Q: The target is a phage integrase SAM-like domain-containing protein from Faecalibacterium, possibly a single domain of it: MRNRDLRPAARPNPTIQQAFERFQKYNRLKNLSQGSLDFYAAKGRSFFRFLGDTEQPIHTITEETVEDYIFYMKDQKLHDTTINTNLRMVRAFCTGVWKKAIWKSIRSD

The starting binder is this nanobody, numbered sequentially along its chain: EVQLQASGGGLVQAGGSLRLSCAASGSTSDIFDMAWYRQSPGKERELVAKSVDSYKKYADSVKGRFTISNDAAKNTVDLQMNSLKPEDTAVYYCNAASDDSSSSYYRNVAVWGQGTQVTVSS

Co-folded model of the target and the binder:
């Protein structure tokens, strides 16, 4: 019996967790240093803790999500430089190859 | 292992009030990222209120009527629901994030409580 008649499985939408794993794999392929990878992991932990459930599809991150993250960081009285550094990670994560379609809907200030 | 217990649902007339409570128990000692969601039949689950540290966010449809509050000493998050409307009828779920420190990729594992029914009659 041949398996050619099996319909291909629907492409899974990546979860937030899966998208971050792909983002870091891509960064390693671009020869980013281990220090840079560690930076993204640390800043990612802060953002993903704010999001909560990282098993949700990546498309649940919207422009409002990023605006809420900014309000959250200001409410925690973080320094502006820390806020800007955290947003740099969010922007890099959201503009990765996998997430280009979402980037146009996310405003990082 | 973390478990969540939601309570406080019931039947109430429009204009009335209810207070939902979500208690966390188990191995996670620092639950502070808690949220309330609701789901009506045939609709997707929607965020009602979210609390992360001191930050609070509400769905537009409940602003001014619902108040989320958390008590770190009791590991609980409550949702005070005032001026209830028939459209608030739904199953309400609480949610908390638990840090999975065993993951090299900073995985958060969401824990969901069982739902509690809120029915608002006209």
């Amino acid at each position: 019996m041949r398996n050619r008649d099996l319909r291909p499985a629907a492409r899974p939408n990546p979860t937030i967790q899966q998208a971050f794993e792909r983002f870091q794999k891509y960064n390693r392929l671009k020869n980013l240093s281990q220090g840079s990878l560690d930076f993204y992991a640390a800043k990612g932990r802060s953002f993903f803790r704010f999001l909560g459930d990282t098993e949700q599809p990546i498309h649940t991150i919207t422009e409002e999500t990023v605006e809420d993250y900014i309000f959250y960081m200001k409410d925690q009285k973080l320094h502006d430089t820390t806020i800007n550094t955290n947003l740099r990670m969010v922007r890099a994560f959201c503009t990765g190859v996998w997430k280009k379609a979402i980037w146009k809907s996310i405003r990082s200030d | 292992e973390v478990q969540l217990q939601a309570s406080g649902g019931g039947l109430v007339q429009a204009g009335g009030s209810l207070r939902l409570s979500c208690a966390a128990s188990g191995s996670t000692s620092d639950i502070f990222d808690m949220a309330w969601y609701r789901q009506s039949p045939g609709k997707e689950r929607e965020l009602v209120a979210k609390s992360v540290d001191s930050y609070k966010k509400y769905a537009d449809s409940v602003k001014g009527r619902f108040t989320i509050s958390n008590d770190a000493a009791k590991n609980t998050v409550d949702l005070q629901m005032n001026s209830l409307k028939p459209e608030d009828t739904a199953v309400y779920y609480c949610n908390a994030a638990s840090d999975d420190s065993s993951s090299s990729y900073y995985r958060n594992v969401a824990v969901w409580g069982q739902g509690t029914q809120v029915t608002v009659s006209s």

A: All structures here, and all verdicts on binding, are computed rather than measured.

Q: What does the binder mutant Tyr55→Trp/Asp99→Tyr do?

A: Tyr55, in CDR2, lies against target Phe50, Phe71 and Tyr72 and hydrogen-bonds to target Asp68. Asp99, in CDR3, forms a salt bridge with target Arg45. The mutant is a far better predicted binder and becomes the incumbent, the design that further substitutions build on.

Trp55 rests on target Phe50, Asp68, Tyr72 and Asp75, keeping a backbone hydrogen bond to the last, while Tyr99 finds no stable partner. The broader ring may suit this partly aromatic patch, though neither substitution is tested alone.

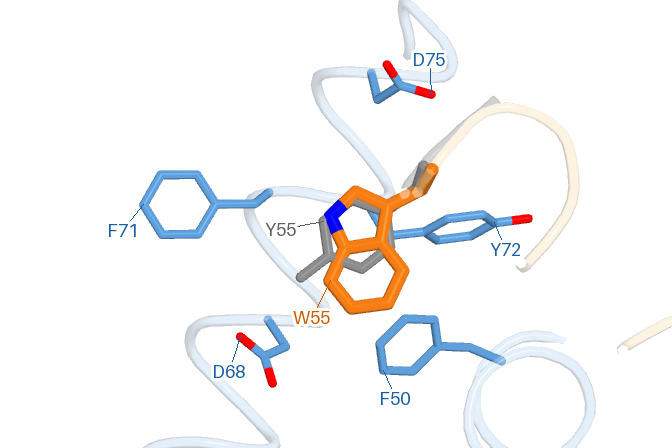
Tyr55→Trp beside target Phe50, Asp68, Tyr72 and Asp75, with the old side chain gray, the new one orange and target residues blue. Dashes in these pictures mark polar contacts in a single prediction; the text counts only contacts that most of the models share.

Q: What about Tyr105→Ser/Tyr106→Phe in CDR3?

A: Tyr105 only grazes target Arg45. Tyr106 contacts target Phe20 and Ala41, and its backbone bonds to target Thr54. Predicted binding is about the same, so the incumbent stays. Ser105 remains peripheral, while Phe106 loses the bond but adds target Arg45 and Phe48. Neither tyrosine hydroxyl seems essential.

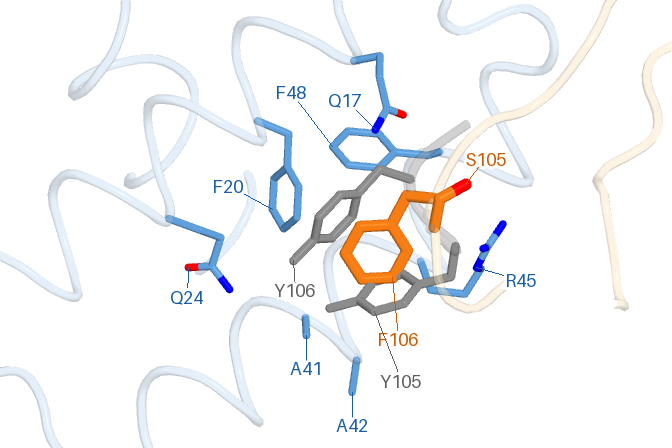
Tyr105→Ser/Tyr106→Phe near target Phe20, Ala41, Arg45 and Phe48.

Q: And removing the ring with Tyr106→Ala?

A: This is the ring that meets target Phe20 and Ala41. The predicted effect is neutral, and Tyr106 is retained. Ala106 touches target Arg45, and binder Tyr99 now leans on that arginine and hydrogen-bonds to it. Either the ring contributes little or these contacts compensate.

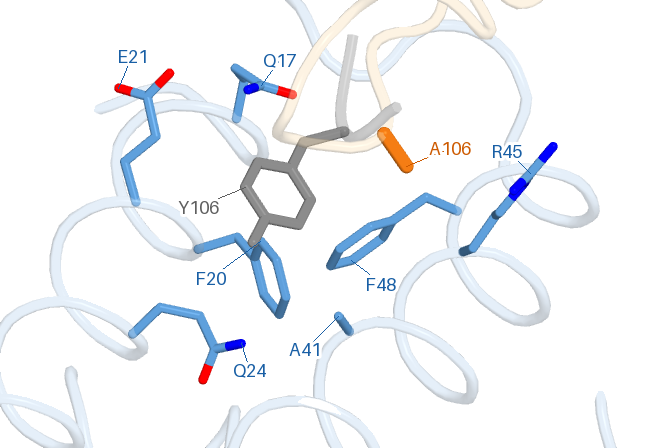
Tyr106→Ala among target Phe20, Ala41, Arg45 and Phe48.

Q: How does Lys57→Thr/Arg107→Ser fare?

A: Lys57, in CDR2, forms salt bridges with target Glu64 and Asp68. Arg107, in CDR3, pairs with target Glu55 and touches target Gln17. The substitutions are expected to hurt badly. The mutant cannot be placed reliably on the target, so its contacts are unknown. Removing two positive charges that face acidic residues is a plausible cause.

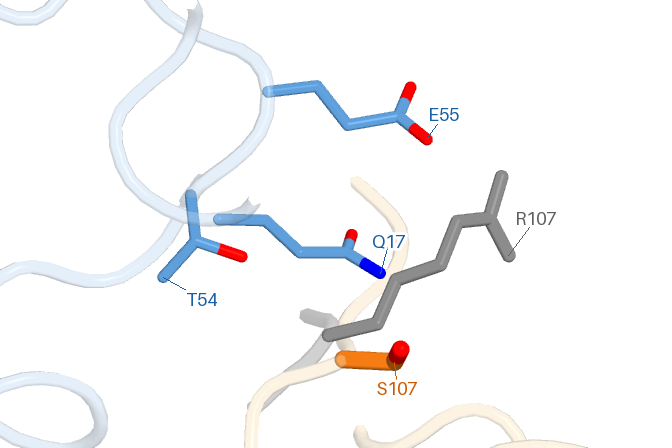
Arg107→Ser, superimposed on the incumbent's pose, near target Gln17, Thr54 and Glu55.

Q: What happens with Asp33→Gln/Tyr105→Val?

A: Asp33, in CDR1, only skims the target from Arg49 to Gly52, as Tyr105 does target Arg45. The predicted effect is positive, making this the incumbent.

Gln33 hydrogen-bonds to the backbone of target Arg49 and Phe50, although binder Lys50 loses its own bond to the latter. Val105 settles against target Arg45. Glutamine reaches farther than aspartate and can donate hydrogen bonds, which may explain the gain, but valine could share the credit.

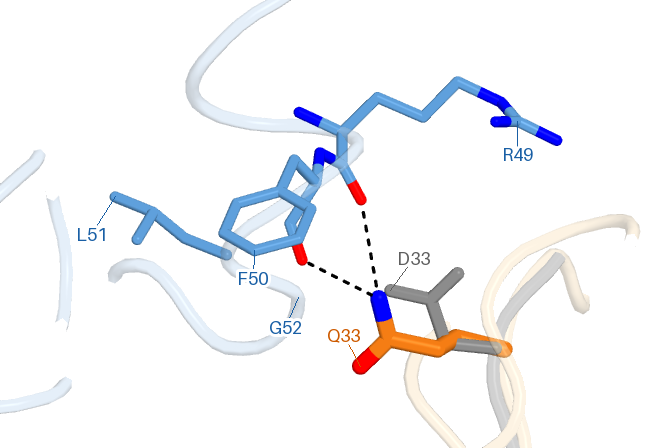
Asp33→Gln alongside target Arg49, Phe50, Leu51 and Gly52.

Q: And its neighbor, Phe32→Leu?

A: Phe32 sits against target Arg49 and Gly52. The mutant is a better predicted binder and takes over as incumbent. Leu32 keeps the arginine contact, while binder Gln33 now meets target Gly52. The smaller side chain may let CDR1 fit more closely.

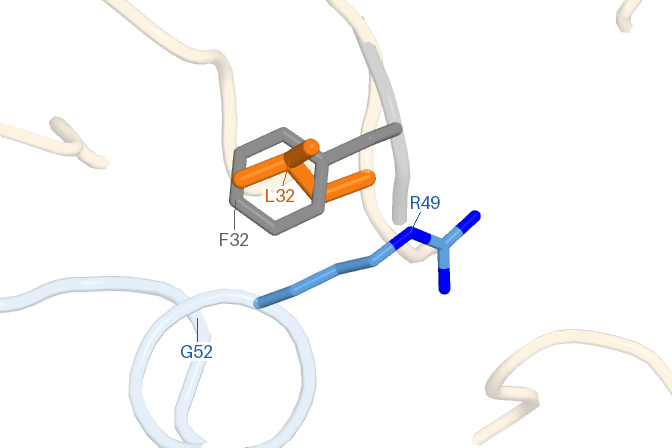
Phe32→Leu next to target Arg49 and Gly52.

Q: What does Leu32→Phe/Ser104→Pro do?

A: Leu32 touches target Arg49, and Ser104, in CDR3, hydrogen-bonds to target Glu21. The predicted effect is negative. Phe32 regains target Gly52 as binder Gln33 loses it, and Pro104 makes no lasting contact. Undoing the previous gain probably costs something, and proline may add to that by removing a hydroxyl and constraining the loop.

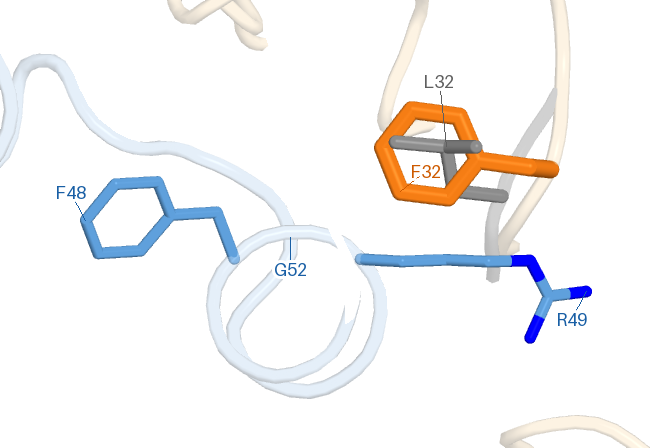
Leu32→Phe with target Phe48, Arg49 and Gly52.

Q: How about Gln33→Leu/Ala97→Val?

A: Gln33 bonds to the backbone of target Arg49 and Phe50, and both it and CDR3's Ala97 contact target Gly52. This is a far poorer predicted binder. Leu33 merely brushes that stretch, while Val97 still meets the glycine. Leucine's inability to replace the amide's hydrogen bonds is a likely cause, though valine's bulk may matter too.

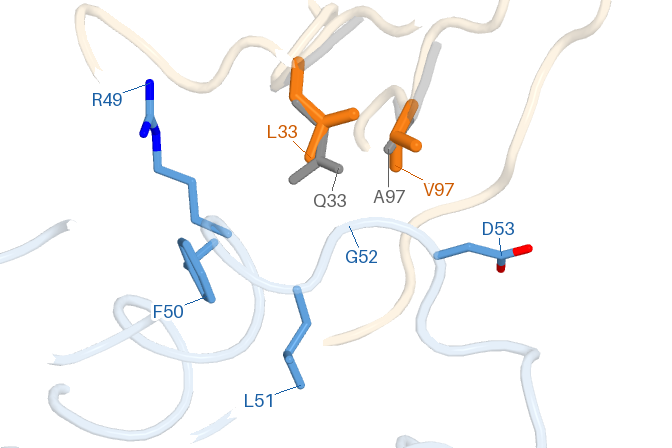
Gln33→Leu/Ala97→Val along target Arg49 through Asp53.

Q: And Val52→Leu/Ser103→Gly?

A: Val52, in CDR2, nestles against target Phe50 and Tyr72, whereas Ser103, in CDR3, has no consistent partner. The pair is expected to hurt. Leu52 touches the same two rings and Gly103 gains nothing, so the contacts do not explain the decline.

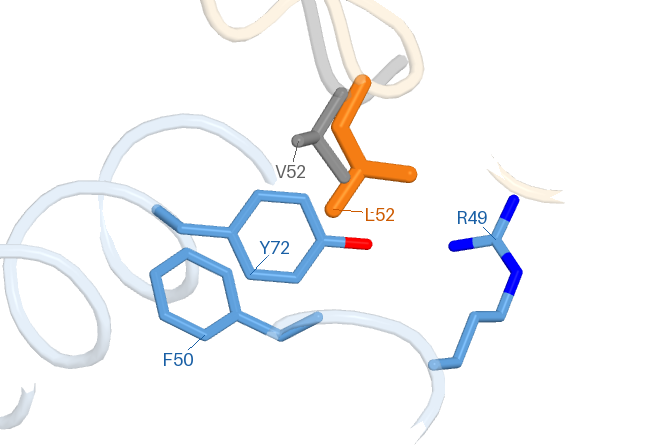
Val52→Leu near target Arg49, Phe50 and Tyr72.

Q: What comes of Ala110→Ser?

A: Ala110, in CDR3, rests on Asp53 in a target loop. Predicted binding is essentially unchanged, and alanine stays. Ser110 adds a hydrogen bond to that aspartate, while binder Arg107 loses contact with target Gln17. The new bond may do little more than replace bonds to water.

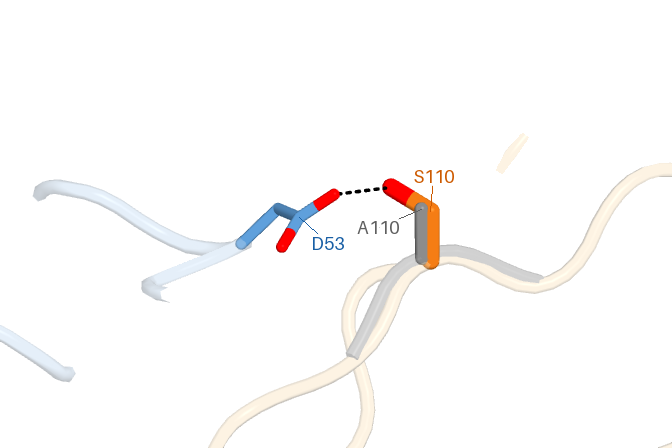
Ala110→Ser beside target Asp53.

Q: What about Gln33→Tyr/Tyr106→Met?

A: Gln33 makes its two bonds to the target backbone. In this incumbent, Tyr106 contacts target Phe20, Arg45 and Phe48, with a backbone bond to target Thr54. The predicted effect is strongly negative.

Tyr33 lies on target Leu51 and Gly52 without glutamine's bonds, Met106 keeps only target Arg45 and Phe48, and binder Asn108 loses its backbone-to-backbone bond with target Thr54. Since position 106 tolerates alanine in an earlier design, the bulky ring at 33 is the likelier cause.

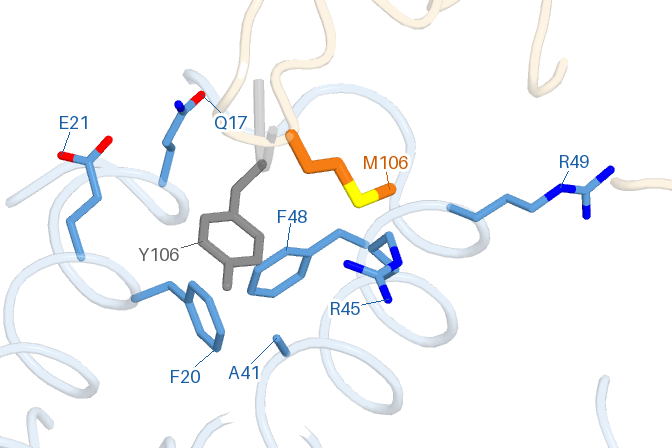
Tyr106→Met among target Phe20, Arg45 and Phe48.

Q: How does Arg107→Ile compare with the incumbent?

A: Arg107 touches target Gln17 and forms the salt bridge to target Glu55. The mutant is a poorer predicted binder. Ile107 keeps the glutamine contact but no longer engages the glutamate, which may account for the loss.

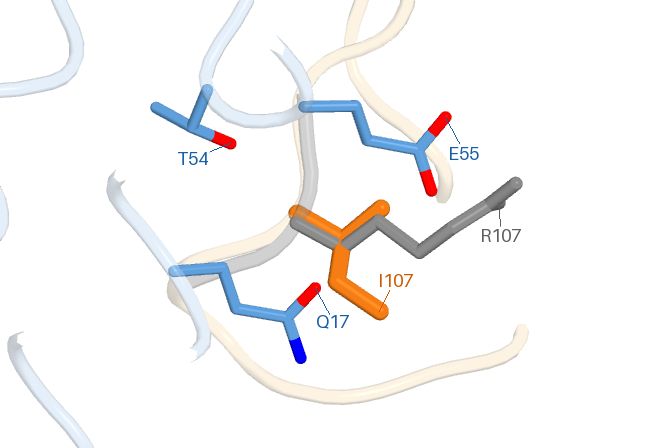
Arg107→Ile near target Gln17, Thr54 and Glu55.

Q: And Arg107→Leu?

A: The same contacts with target Gln17 and Glu55 are at stake. Predicted binding holds about level, and the incumbent stands. Leu107 lies against target Glu55 with no charge to pair, so the salt bridge appears dispensable. Shape may be the difference, since isoleucine branches nearer the backbone. This also points toward Lys57 in the earlier Lys57→Thr/Arg107→Ser loss, although serine is never tested alone.

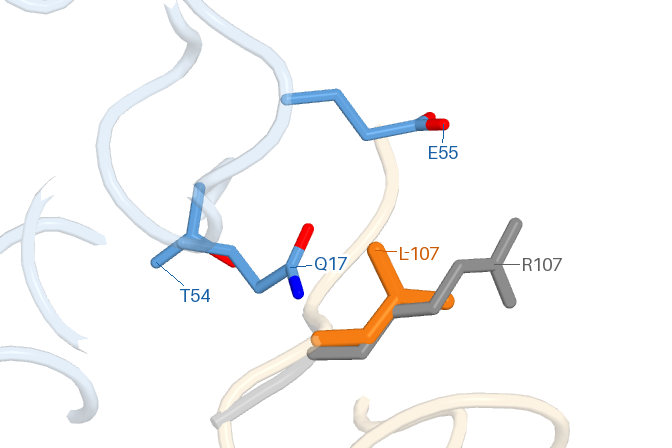
Arg107→Leu near target Gln17, Thr54 and Glu55.

Q: What happens with Lys50→Arg/Asn108→Leu?

A: Lys50, in CDR2, hardly reaches target Leu51. Asn108, in CDR3, bonds through its side chain to the backbone of target Phe48 and Gly52, and through its backbone to target Thr54. Together the substitutions are expected to hurt.

Arg50 gains bonds to the backbone of target Phe50 and Leu51, while binder Val52 loses that phenylalanine. Leu108 keeps its backbone bonds but offers only packing to target Phe48, Arg49 and Gly52. Losing the amide's bonds may outweigh the gains, though arginine could itself be disruptive.

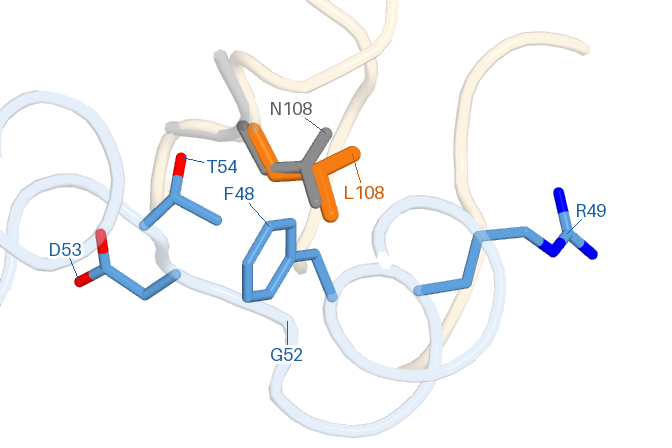
Asn108→Leu with target Phe48, Arg49, Gly52 and Thr54.

Q: What about Ser54→Thr in CDR2?

A: Ser54 hydrogen-bonds to target Asp75 and Gln76. The predicted effect is neutral, so serine remains. Threonine makes both bonds as well, suggesting room for its extra methyl group.

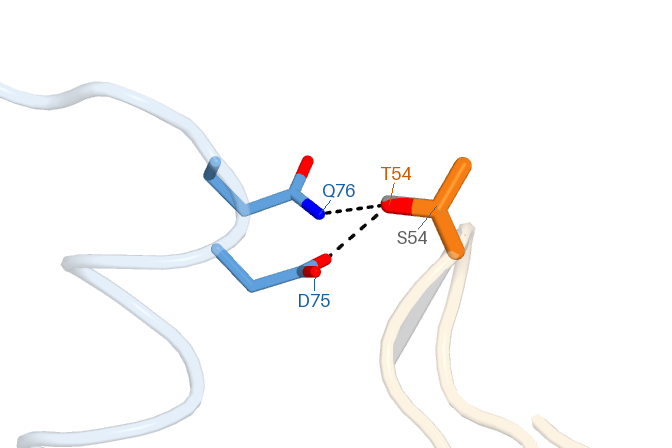
Binder Ser54→Thr facing target Asp75 and Gln76.

Q: And Tyr106→Phe/Asn108→Asp?

A: Tyr106 contacts target Phe20, Arg45, Phe48 and Thr54, while the Asn108 amide bonds to the backbone of target Phe48 and Gly52. The result is a far poorer predicted binder.

Phe106 retains only target Arg45 and Phe48, and Asp108 loses both side-chain bonds. The salt bridge from binder Asp53 to target Arg49 also disappears. Given the earlier tolerance of Phe106, aspartate is the main suspect, probably because it presents a negative charge to backbone oxygens that need a donor.

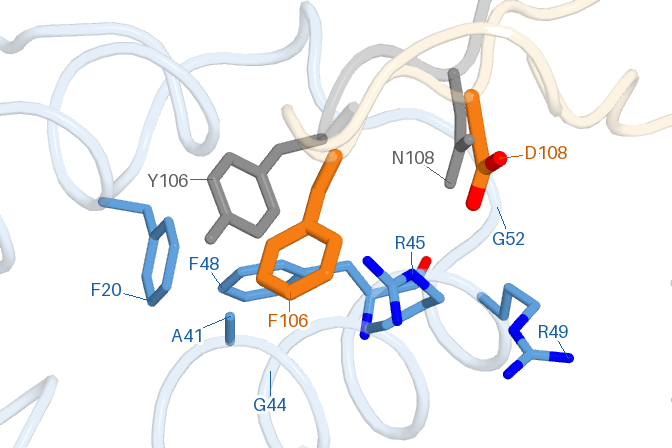
Tyr106→Phe/Asn108→Asp near target Phe20, Arg45, Phe48 and Gly52.

Q: What does Gln33→Asn do?

A: Gln33 bonds to the backbone of target Arg49 and Phe50 and touches target Gly52. Predicted binding is about equal, and glutamine is kept. Asn33 holds only the phenylalanine bond, but binder Lys50 gains one to target Leu51, and binder Asn108 now lies against target Gly52. A shorter amide seems sufficient, perhaps with help from these residues.

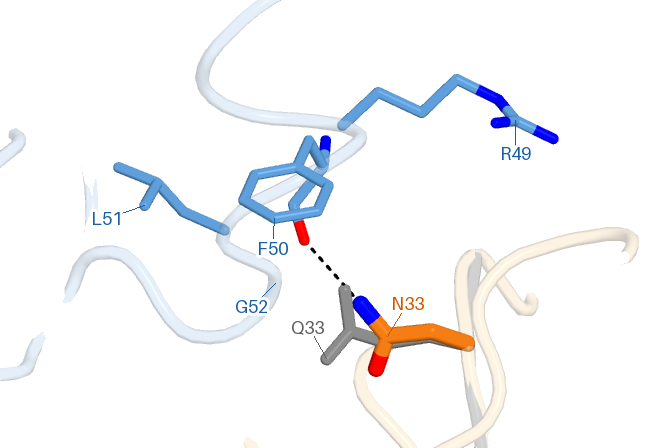
Gln33→Asn alongside target Arg49, Phe50, Leu51 and Gly52.

Q: Which design is best overall?

A: The incumbent carrying Phe32→Leu/Asp33→Gln/Tyr55→Trp/Asp99→Tyr/Tyr105→Val. It is a far better predicted binder than the start, with a confidently modelled interface. Its sequence is: EVQLQASGGGLVQAGGSLRLSCAASGSTSDILQMAWYRQSPGKERELVAKSVDSWKKYADSVKGRFTISNDAAKNTVDLQMNSLKPEDTAVYYCNAASYDSSSSVYRNVAVWGQGTQVTVSS

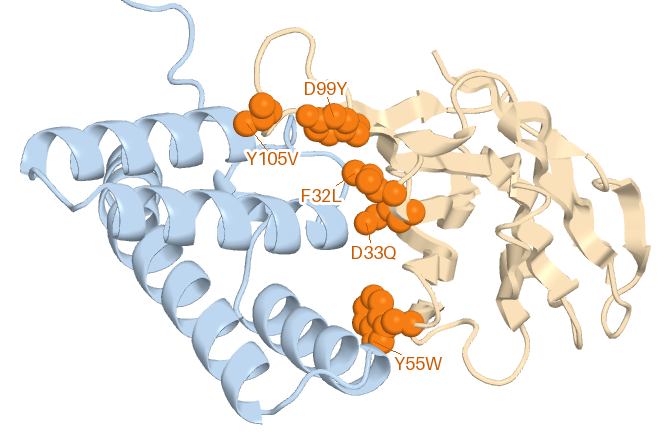
The final complex, with the target pale blue, the binder pale orange and side chains that differ from the start as orange spheres.

Q: What does this target want from a binder?

A: The predictions favor neutral amides that bond to the target backbone between Phe48 and Gly52: glutamine or asparagine at binder position 33, and asparagine at 108. Beside them, leucine is preferred to phenylalanine at 32.

In CDR2, the favored design sets Val52 and Trp55 against target Phe50 and Tyr72, and a small hydroxyl at 54 toward target Asp75 and Gln76. It pairs binder Asp53 with target Arg49, and binder Lys57 with target Glu64 and Asp68. In CDR3, arginine or leucine suits 107, while 105, 106 and 110 appear more forgiving.

The predictions argue against isoleucine at 107. They also disfavor leucine or tyrosine at 33, leucine or aspartate at 108, Val52→Leu/Ser103→Gly, and removing the charges at 57 and 107 together, though those warnings rest on paired substitutions.